Target sequence, a DUF1330 domain-containing protein from Mycolicibacterium: MNGERPDLEALSRLPADRPVVMVNLMKFTAQGRDGYQRYVDEATPHLKRIGARVRYAGDRRESVLGSDVWWDAIMVVEYPSPQAFIDMVTDPGYRDAHRLRNDALERHELIATTAWS

Starting binder, an antibody Fv: VH: EVQLQESGPSLVKPSQTLSLTCSVTGDSNIFAMWSWIRKFPGNKLEYMGYIRNDGEAYYHPSLKSRISITRDTSKNQHYLQLSSVTTEDTATYYCANSSLTYWGEGTLVTVSA VL: DIVLTQSPATLSVTPGDSVSLSCRASQSVSDYLHWYQQKSHESPRLLIKYASNLESGIPSRFSGSGSGTDFTLSINSVETEDFGMYFCQQGKSLPFTFGGGTKLEIK

The predicted pose of the binder on its target:
Amino acid sequence: MNGERPDLEALSRLPADRPVVMVNLMKFTAQGRDGYQRYVDEATPHLKRIGARVRYAGDRRESVLGSDVWWDAIMVVEYPSPQAFIDMVTDPGYRDAHRLRNDALERHELIATTAWS
Amino acid sequence: EVQLQESGPSLVKPSQTLSLTCSVTGDSNIFAMWSWIRKFPGNKLEYMGYIRNDGEAYYHPSLKSRISITRDTSKNQHYLQLSSVTTEDTATYYCANSSLTYWGEGTLVTVSA
Amino acid sequence: DIVLTQSPATLSVTPGDSVSLSCRASQSVSDYLHWYQQKSHESPRLLIKYASNLESGIPSRFSGSGSGTDFTLSINSVETEDFGMYFCQQGKSLPFTFGGGTKLEIK
């Protein structure tokens, strides 16, 4: 969804000299699972360039405790700093990957976190 | 840089199975999908299908009854098998990444009695 | 399948000429249209992705335009190294398809 932008002001309030871990919650369109994999392939050189690492990715299976959730998959990506994330998403070279991502997703949320350890 | 190289027999008899290997080197572990494309005499290109890193594959509908794409991630290789070949399967076969940015050198496979 | 029709089939030019190559899709591919160059005995080389985005390392004399069904690859001041085949490819719908190609040759 190109009309929804990351809240860069919120990111600017995070510790600038520490990693930020982005939690991506995603619900795919009908053909979106394969489209998201193409996005991952196109995005990976950009993640590598800025020093980001995918820490985990997985499909939702069972709700073991609590109620069902809306998302189909989760991807957890560590960025070396909030600025590294901002640099990637504002890079014109990332634009094509971002479009693939938006086309693959019916609904998504991106939550910035900092690790306990 | 990612580098891809096709290998396999250059001559296959009709009714046999064409089997090719794509070997991937460089930063290959960062890509999740790998494609096969062929170019017929006369410069017609056909996208044949892909394999994801989790083993799921897509096949062109016209090839679905004869094609198999598989992979061995420990060897950084993926494989194309095309059964019951005819002379119309003579083509140069390429492997590529999902965005078709990085291509192998291609290998010509001739189907002839 | 989405059919891509390239024209002209052959384009004969002198180095220094500026040229335009056409690709028309049988239905909208939005801007999921990519351009490749292929010289004899070489693999395809990506030039333009998403209709207008120049791939890294490709000379700026190449440019692309269009969206939907009508797309153009332009070469400003053709150089001798540019002669060869040019293909468009749509990445909107599986199976992905290629155009039949335009041969750019020396006059």

The site is mostly helical and highly charged. Target R33, D34, Q37, R38, D41, E42 and K48 run along one stretch, with D96, R99, L100 and D103 on another. At the start, the heavy chain mainly faces the first stretch and the light chain the second. Each chain is numbered sequentially, not by an antibody convention. All structures and binding effects here are computed, not measured.

Do light K49->R and light Y50->V do anything to binding at all?

Result: Yes, they greatly weaken predicted binding. In the starting design, light Y50 in CDR-L2 hydrogen-bonds to target E42 and rests against target D96, which light K49 in the framework only grazes. The variant has no reliable docked structure. Valine lacks tyrosine's reach and hydroxyl, a plausible cause, though the arginine may contribute. The starting design remains the incumbent.

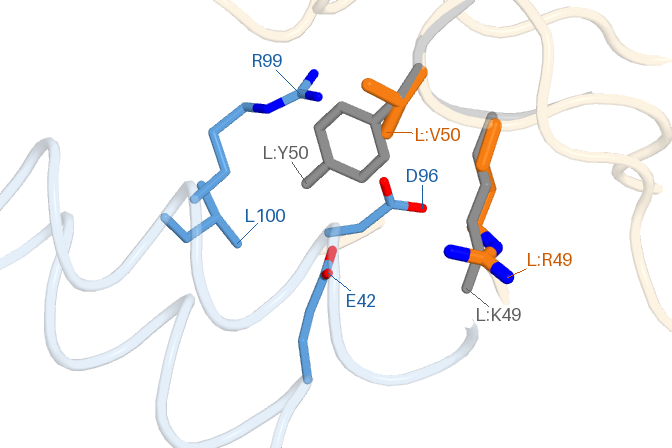
Light K49->R and Y50->V overlaid on the earlier pose, with old side chains gray, new ones orange, and target E42, D96, R99 and L100 blue. These views use one predicted model apiece and draw its polar contacts as dashes; only those that persist from model to model count as bonds in the text.

Does binding rise after heavy A32->N and light G91->T?

Result: Yes, it is predicted to rise. Heavy position 32 in CDR-H1 keeps its backbone hydrogen bond to target D41, and light position 91 in CDR-L3 makes no lasting contact before or after. Elsewhere, heavy R52 now leans on target Q37 and light N53 on target D96. The benefit may be indirect, through loop shape. Both changes enter the incumbent.

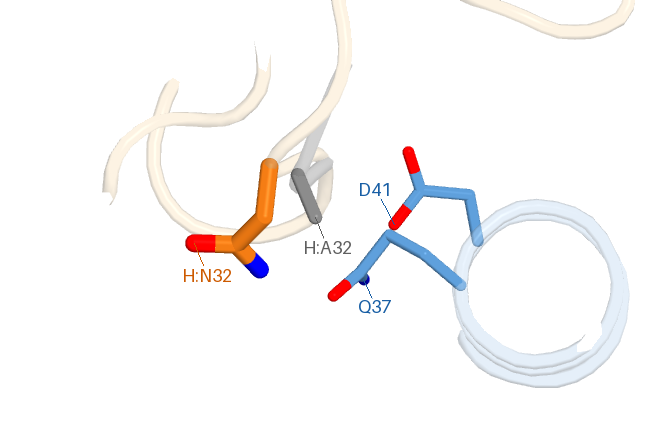
Heavy A32->N beside target Q37 and D41.

Do heavy I30->T and heavy F31->N weaken or strengthen the association?

Result: They weaken it sharply in the prediction. In the incumbent's CDR-H1, heavy I30 lies against target T44 and K48, and heavy F31 against target D41. Both replacements are smaller and more polar, so lost packing surface may explain why no convincing complex forms.

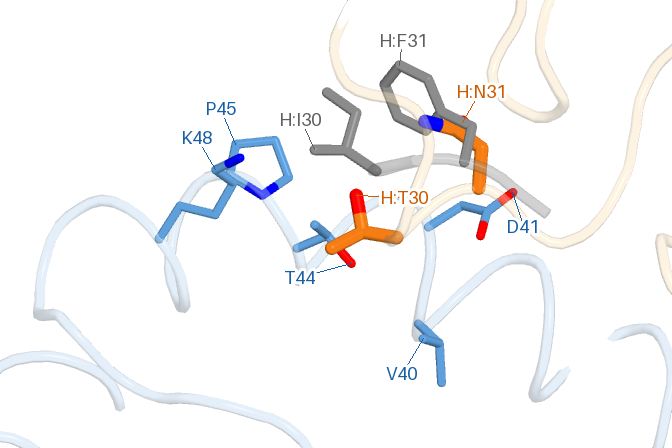
Heavy I30->T and F31->N overlaid on the earlier pose, near target D41, T44 and K48.

Is binding lost with heavy I30->Y and heavy M33->K?

Result: Yes, predicted binding declines steeply. Heavy M33 in CDR-H1 lies along target Q37 and R38 while its backbone bonds to target D41. Lysine may fit poorly there, or tyrosine may be too bulky where heavy I30 meets target T44 and K48. With no dependable structure for the variant, neither can be singled out.

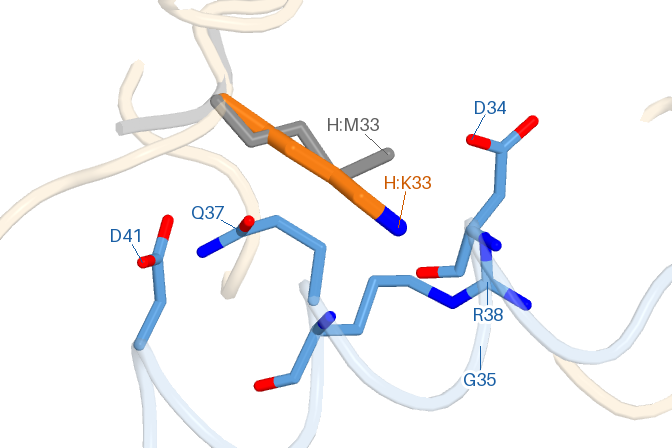
Heavy M33->K overlaid on the earlier pose, near target D34, Q37, R38 and D41.

Would light Y32->R and light Y50->K be a gain or a loss?

Result: A large predicted loss. Light Y32 in CDR-L1 hydrogen-bonds to target D103 and the backbone of target R99, light Y50 bonds to target E42, and both rings cover target R99 and L100. The variant cannot be placed reliably. Despite the nearby acids, flexible positive side chains seem poor substitutes for this pair of rings.

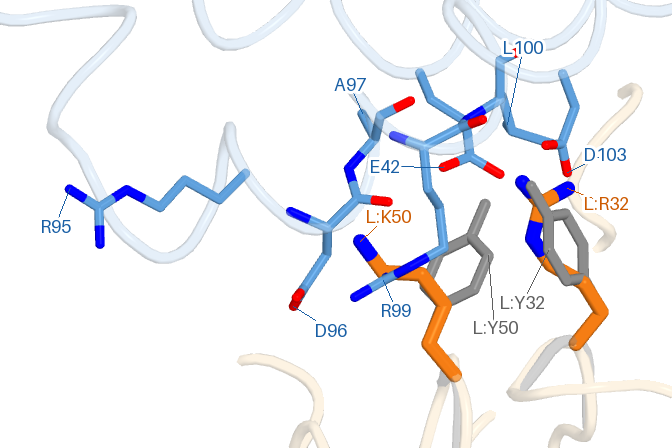
Light Y32->R and Y50->K overlaid on the earlier pose, near target E42, R99, L100 and D103.

Do heavy M33->Q and heavy Y50->N affect binding at all?

Result: Yes, modelled binding is far weaker. Heavy Y50 in CDR-H2 touches and hydrogen-bonds to target D34, a reach that asparagine probably cannot match. Glutamine also puts a polar amide where methionine meets target Q37 and R38. Either could matter, and the new contacts are uncertain.

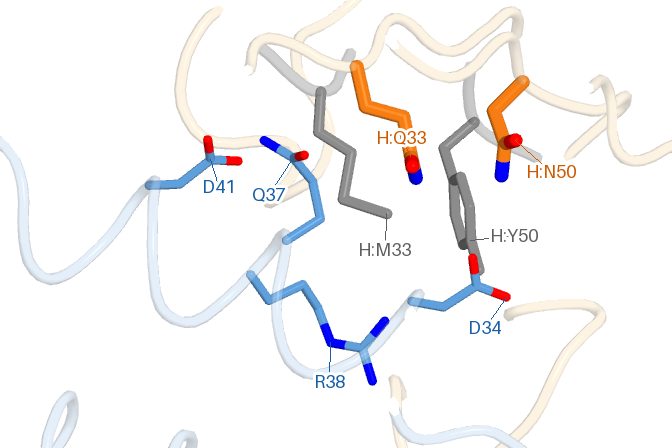
Heavy M33->Q and Y50->N beside target D34, Q37, R38 and D41.

Does binding rise after heavy S28->T and heavy M33->K?

Result: No, it is predicted to fall a long way. Heavy S28 in CDR-H1 has no stable target contact, whereas heavy M33 meets target Q37, R38 and D41. This lysine again appears in a design with no trustworthy placement, which casts suspicion on it, although it is not tested alone.

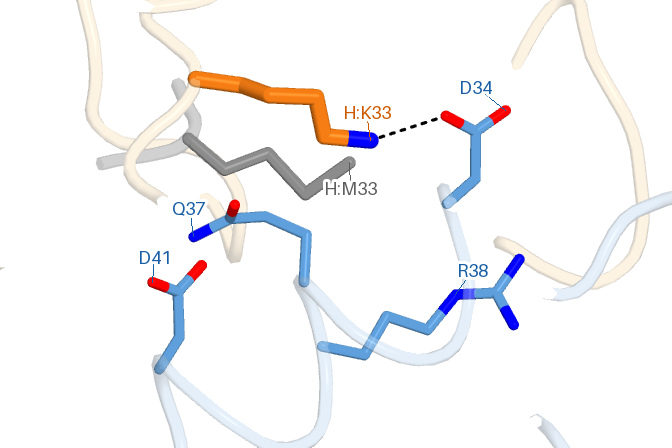
Heavy M33->K beside target D34, Q37, R38 and D41.

Does the design with heavy D27->E and heavy S98->K weaken or strengthen the association?

Result: It greatly weakens the computed association. Heavy D27 in CDR-H1 forms a salt bridge with target K48, and heavy S98 in CDR-H3 hydrogen-bonds to target D41. No clear binding arrangement emerges afterward. Glutamate preserves the charge, so the likelier problem is a long lysine crowding the space of a small serine.

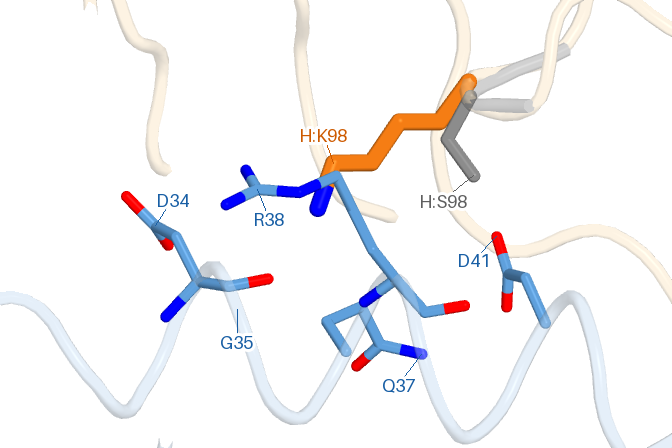
Heavy S98->K overlaid on the earlier pose, near target Q37, R38 and D41.

Is binding lost with heavy D54->W and light Y50->N?

Result: Yes, predicted binding drops heavily. Heavy D54 in CDR-H2 forms a salt bridge with target R33, which neutral tryptophan cannot do. Light Y50 spans target E42, D96, R99 and L100, more than asparagine is likely to cover. Either loss could account for the variant's uncertain placement.

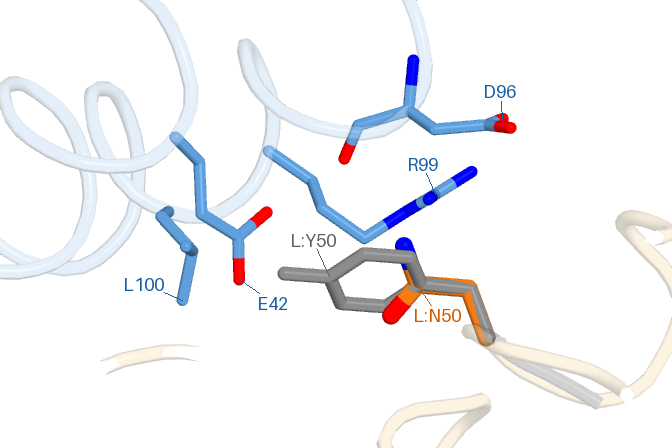
Light Y50->N overlaid on the earlier pose, near target E42, D96, R99 and L100.

Would heavy N32->A and heavy S98->G be a gain or a loss?

Result: A large loss in modelled binding. Both incumbent residues hydrogen-bond to target D41, heavy N32 through its backbone, which alanine could also offer. Glycine removes the serine hydroxyl and may loosen CDR-H3, making it the stronger suspect, but there is no reliable complex to confirm this.

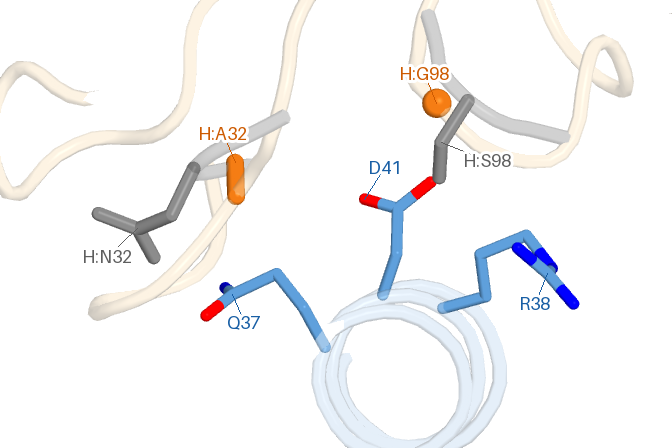
Heavy N32->A and S98->G beside target Q37, R38 and D41.

Do heavy M33->R and light D31->S do anything to binding?

Result: Yes, they strengthen predicted binding. The new heavy R33 forms a salt bridge with target D34 and still touches target Q37, while light S31 in CDR-L1 gives up the aspartate's bridge to target R99. The binder shifts. Heavy F31 leaves target D41 for the hydrophobic target V40 and V54, and its backbone bonds to target Q37. Heavy D27 loses target K48, and heavy I30 loses target T44.

Arginine's broad, forked tip may pair with target D34 in a way lysine cannot, though the light-chain change could also enable the shift. Both changes pass into the incumbent.

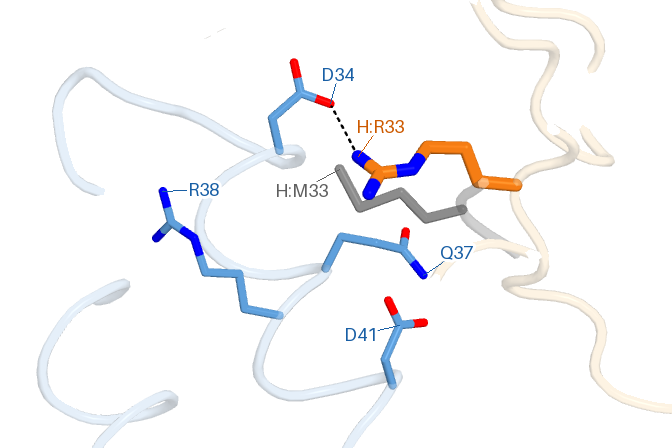
Heavy M33->R beside target D34, Q37, R38 and D41.

Does binding rise after heavy I30->L and light L94->G?

Result: No, it is predicted to fall. Heavy position 30 only brushes target V54 with either side chain. In CDR-L3, glycine loses leucine's slight contact with target D34, and the salt bridge from heavy R52 to that aspartate also disappears. Light L94 may help hold its neighbours in place.

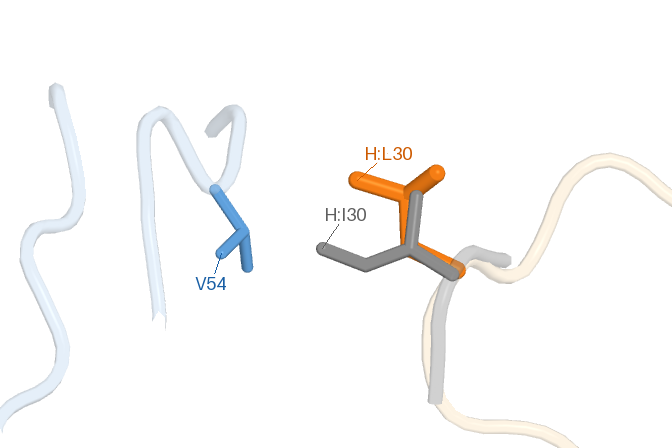
Heavy I30->L beside target V54.

Do heavy R52->Q and light T91->W weaken or strengthen the association?

Result: They weaken it severely in the prediction. Heavy R52 in CDR-H2, although close to the like-charged target R33, bridges to target D34 and hydrogen-bonds to target Q37. The incumbent's light T91 now bonds through its backbone to target R38. Lost charge or tryptophan's bulk could explain why the variant finds no convincing fit.

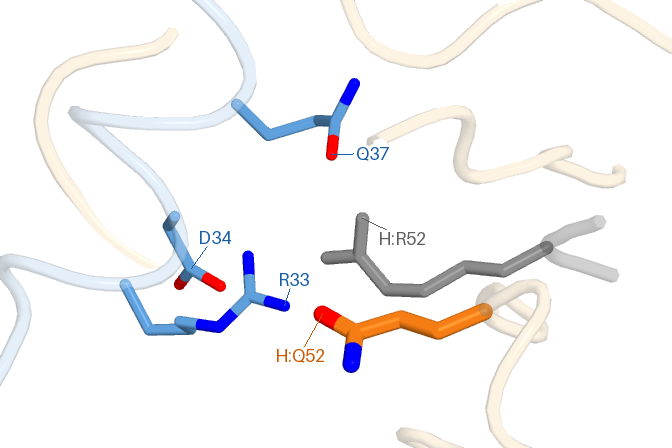
Heavy R52->Q beside target R33, D34 and Q37.

Is binding lost with heavy R52->S and light T91->Y?

Result: Yes, computed binding declines. Light Y91 keeps the backbone bond to target R38, settles against that residue and adds a hydrogen bond to target D41. However, heavy S52 loses all of arginine's contacts, heavy Y50 loses its bond to target D34, and light K49 and Y50 lose packing against target E42 and R38 respectively. These losses apparently outweigh the new contacts.

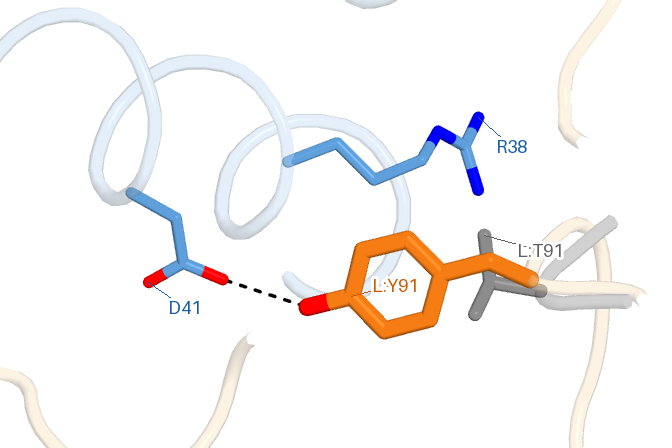
Light T91->Y beside target R38 and D41.

Would heavy R33->M and light T91->G be a gain or a loss?

Result: A large predicted loss. Both restore starting residues. Methionine touches target D34, Q37 and R38 but cannot form a salt bridge, and glycine loses the backbone bond to target R38. The binder shifts, returning heavy F31 from target V40 and V54 to D41, while light Y50 regains old contacts with target E42 and D96. One or both replaced residues probably support the incumbent's orientation.

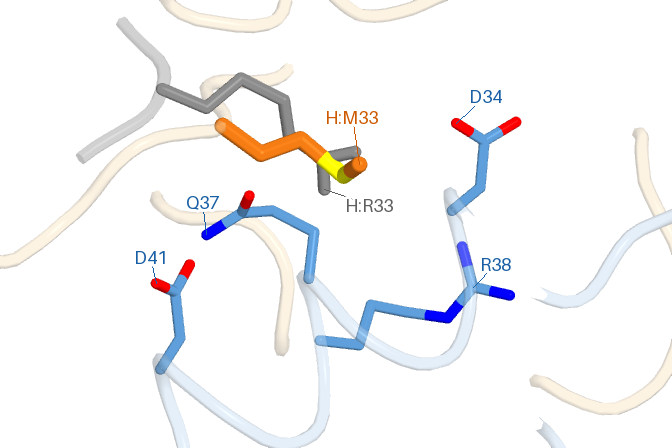
Heavy R33->M beside target D34, Q37, R38 and D41.

Do heavy I30->S and light L94->N make any difference to binding?

Result: Yes, it is expected to be much weaker. Heavy I30 only grazes target V54, as light L94 does target D34, yet the variant cannot be docked with confidence. Such slight contacts do not explain so large an effect.

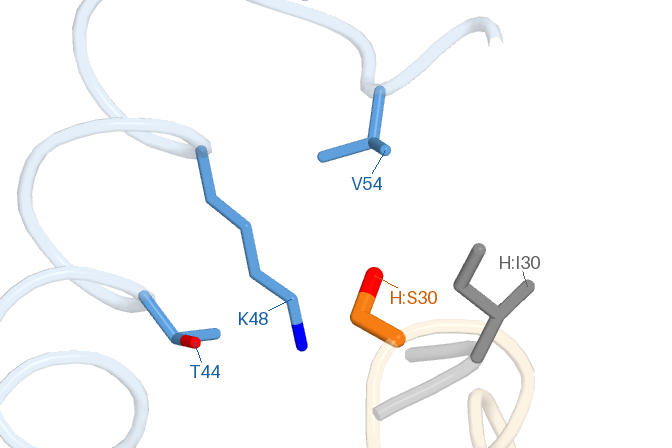
Heavy I30->S overlaid on the earlier pose, near target T44, K48 and V54.

Does binding rise after heavy N32->A and heavy E56->D?

Result: Yes, predicted binding rises. Heavy position 32 now has no lasting contact as either residue, and shortening heavy E56 in CDR-H2 removes only a faint touch on target R33. Elsewhere, heavy D27 regains its salt bridge with target K48, and heavy Y50 settles against target D34. The effect appears indirect and cannot be assigned to either change. Both are kept.

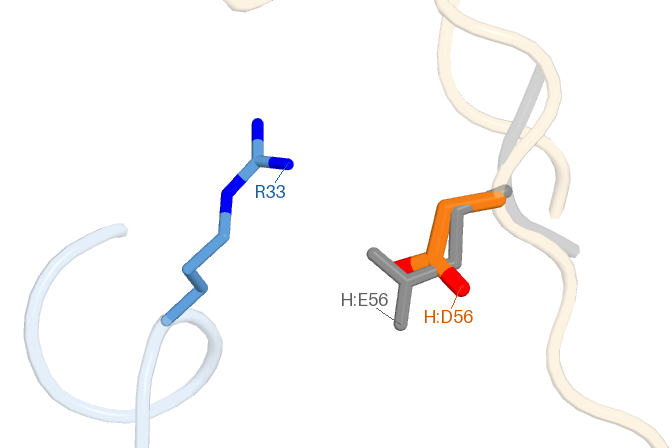
Heavy E56->D beside target R33.

This incumbent is the best design overall, with a confidently modelled interface and far better predicted binding than the start. It carries heavy M33->R, heavy E56->D, light D31->S and light G91->T, with heavy position 32 back to alanine.

Its sequence: VH: EVQLQESGPSLVKPSQTLSLTCSVTGDSNIFARWSWIRKFPGNKLEYMGYIRNDGDAYYHPSLKSRISITRDTSKNQHYLQLSSVTTEDTATYYCANSSLTYWGEGTLVTVSA VL: DIVLTQSPATLSVTPGDSVSLSCRASQSVSSYLHWYQQKSHESPRLLIKYASNLESGIPSRFSGSGSGTDFTLSINSVETEDFGMYFCQQTKSLPFTFGGGTKLEIK

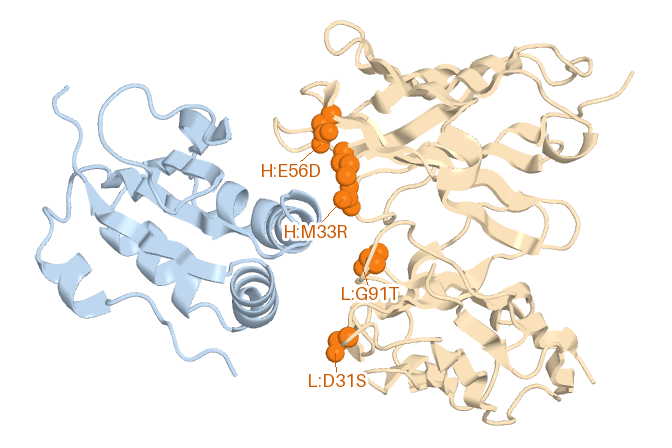
The whole final complex, with the target pale blue, the binder pale orange and side chains that differ from the start as orange spheres.

What does this target want from a binder?

The predictions favor well-placed complementary charges. Heavy R33 and R52 both pair with target D34, supported by the hydroxyl of heavy Y50. Acidic heavy D27 and D54 meet target K48 and R33 respectively, and light K49 meets target E42. A small hydrogen-bonding side chain, heavy S98, suits target Q37 and D41.

They also favor aromatic rings. Heavy F31 sits on target V40, V54, A57 and M75, light Y32 reaches target R38 and D103, and light Y50 covers target R38, E42 and L100. Light T91 contributes a backbone bond to target R38, and the hydrophobic heavy I30 and light L94 seem worth keeping despite their modest contacts.

Because the changes come in pairs, individual blame remains an inference. Still, the predictions disfavor designs that trade these rings for small or charged residues, remove heavy R52, put lysine or glutamine at heavy position 33, or replace heavy S98 with lysine or glycine.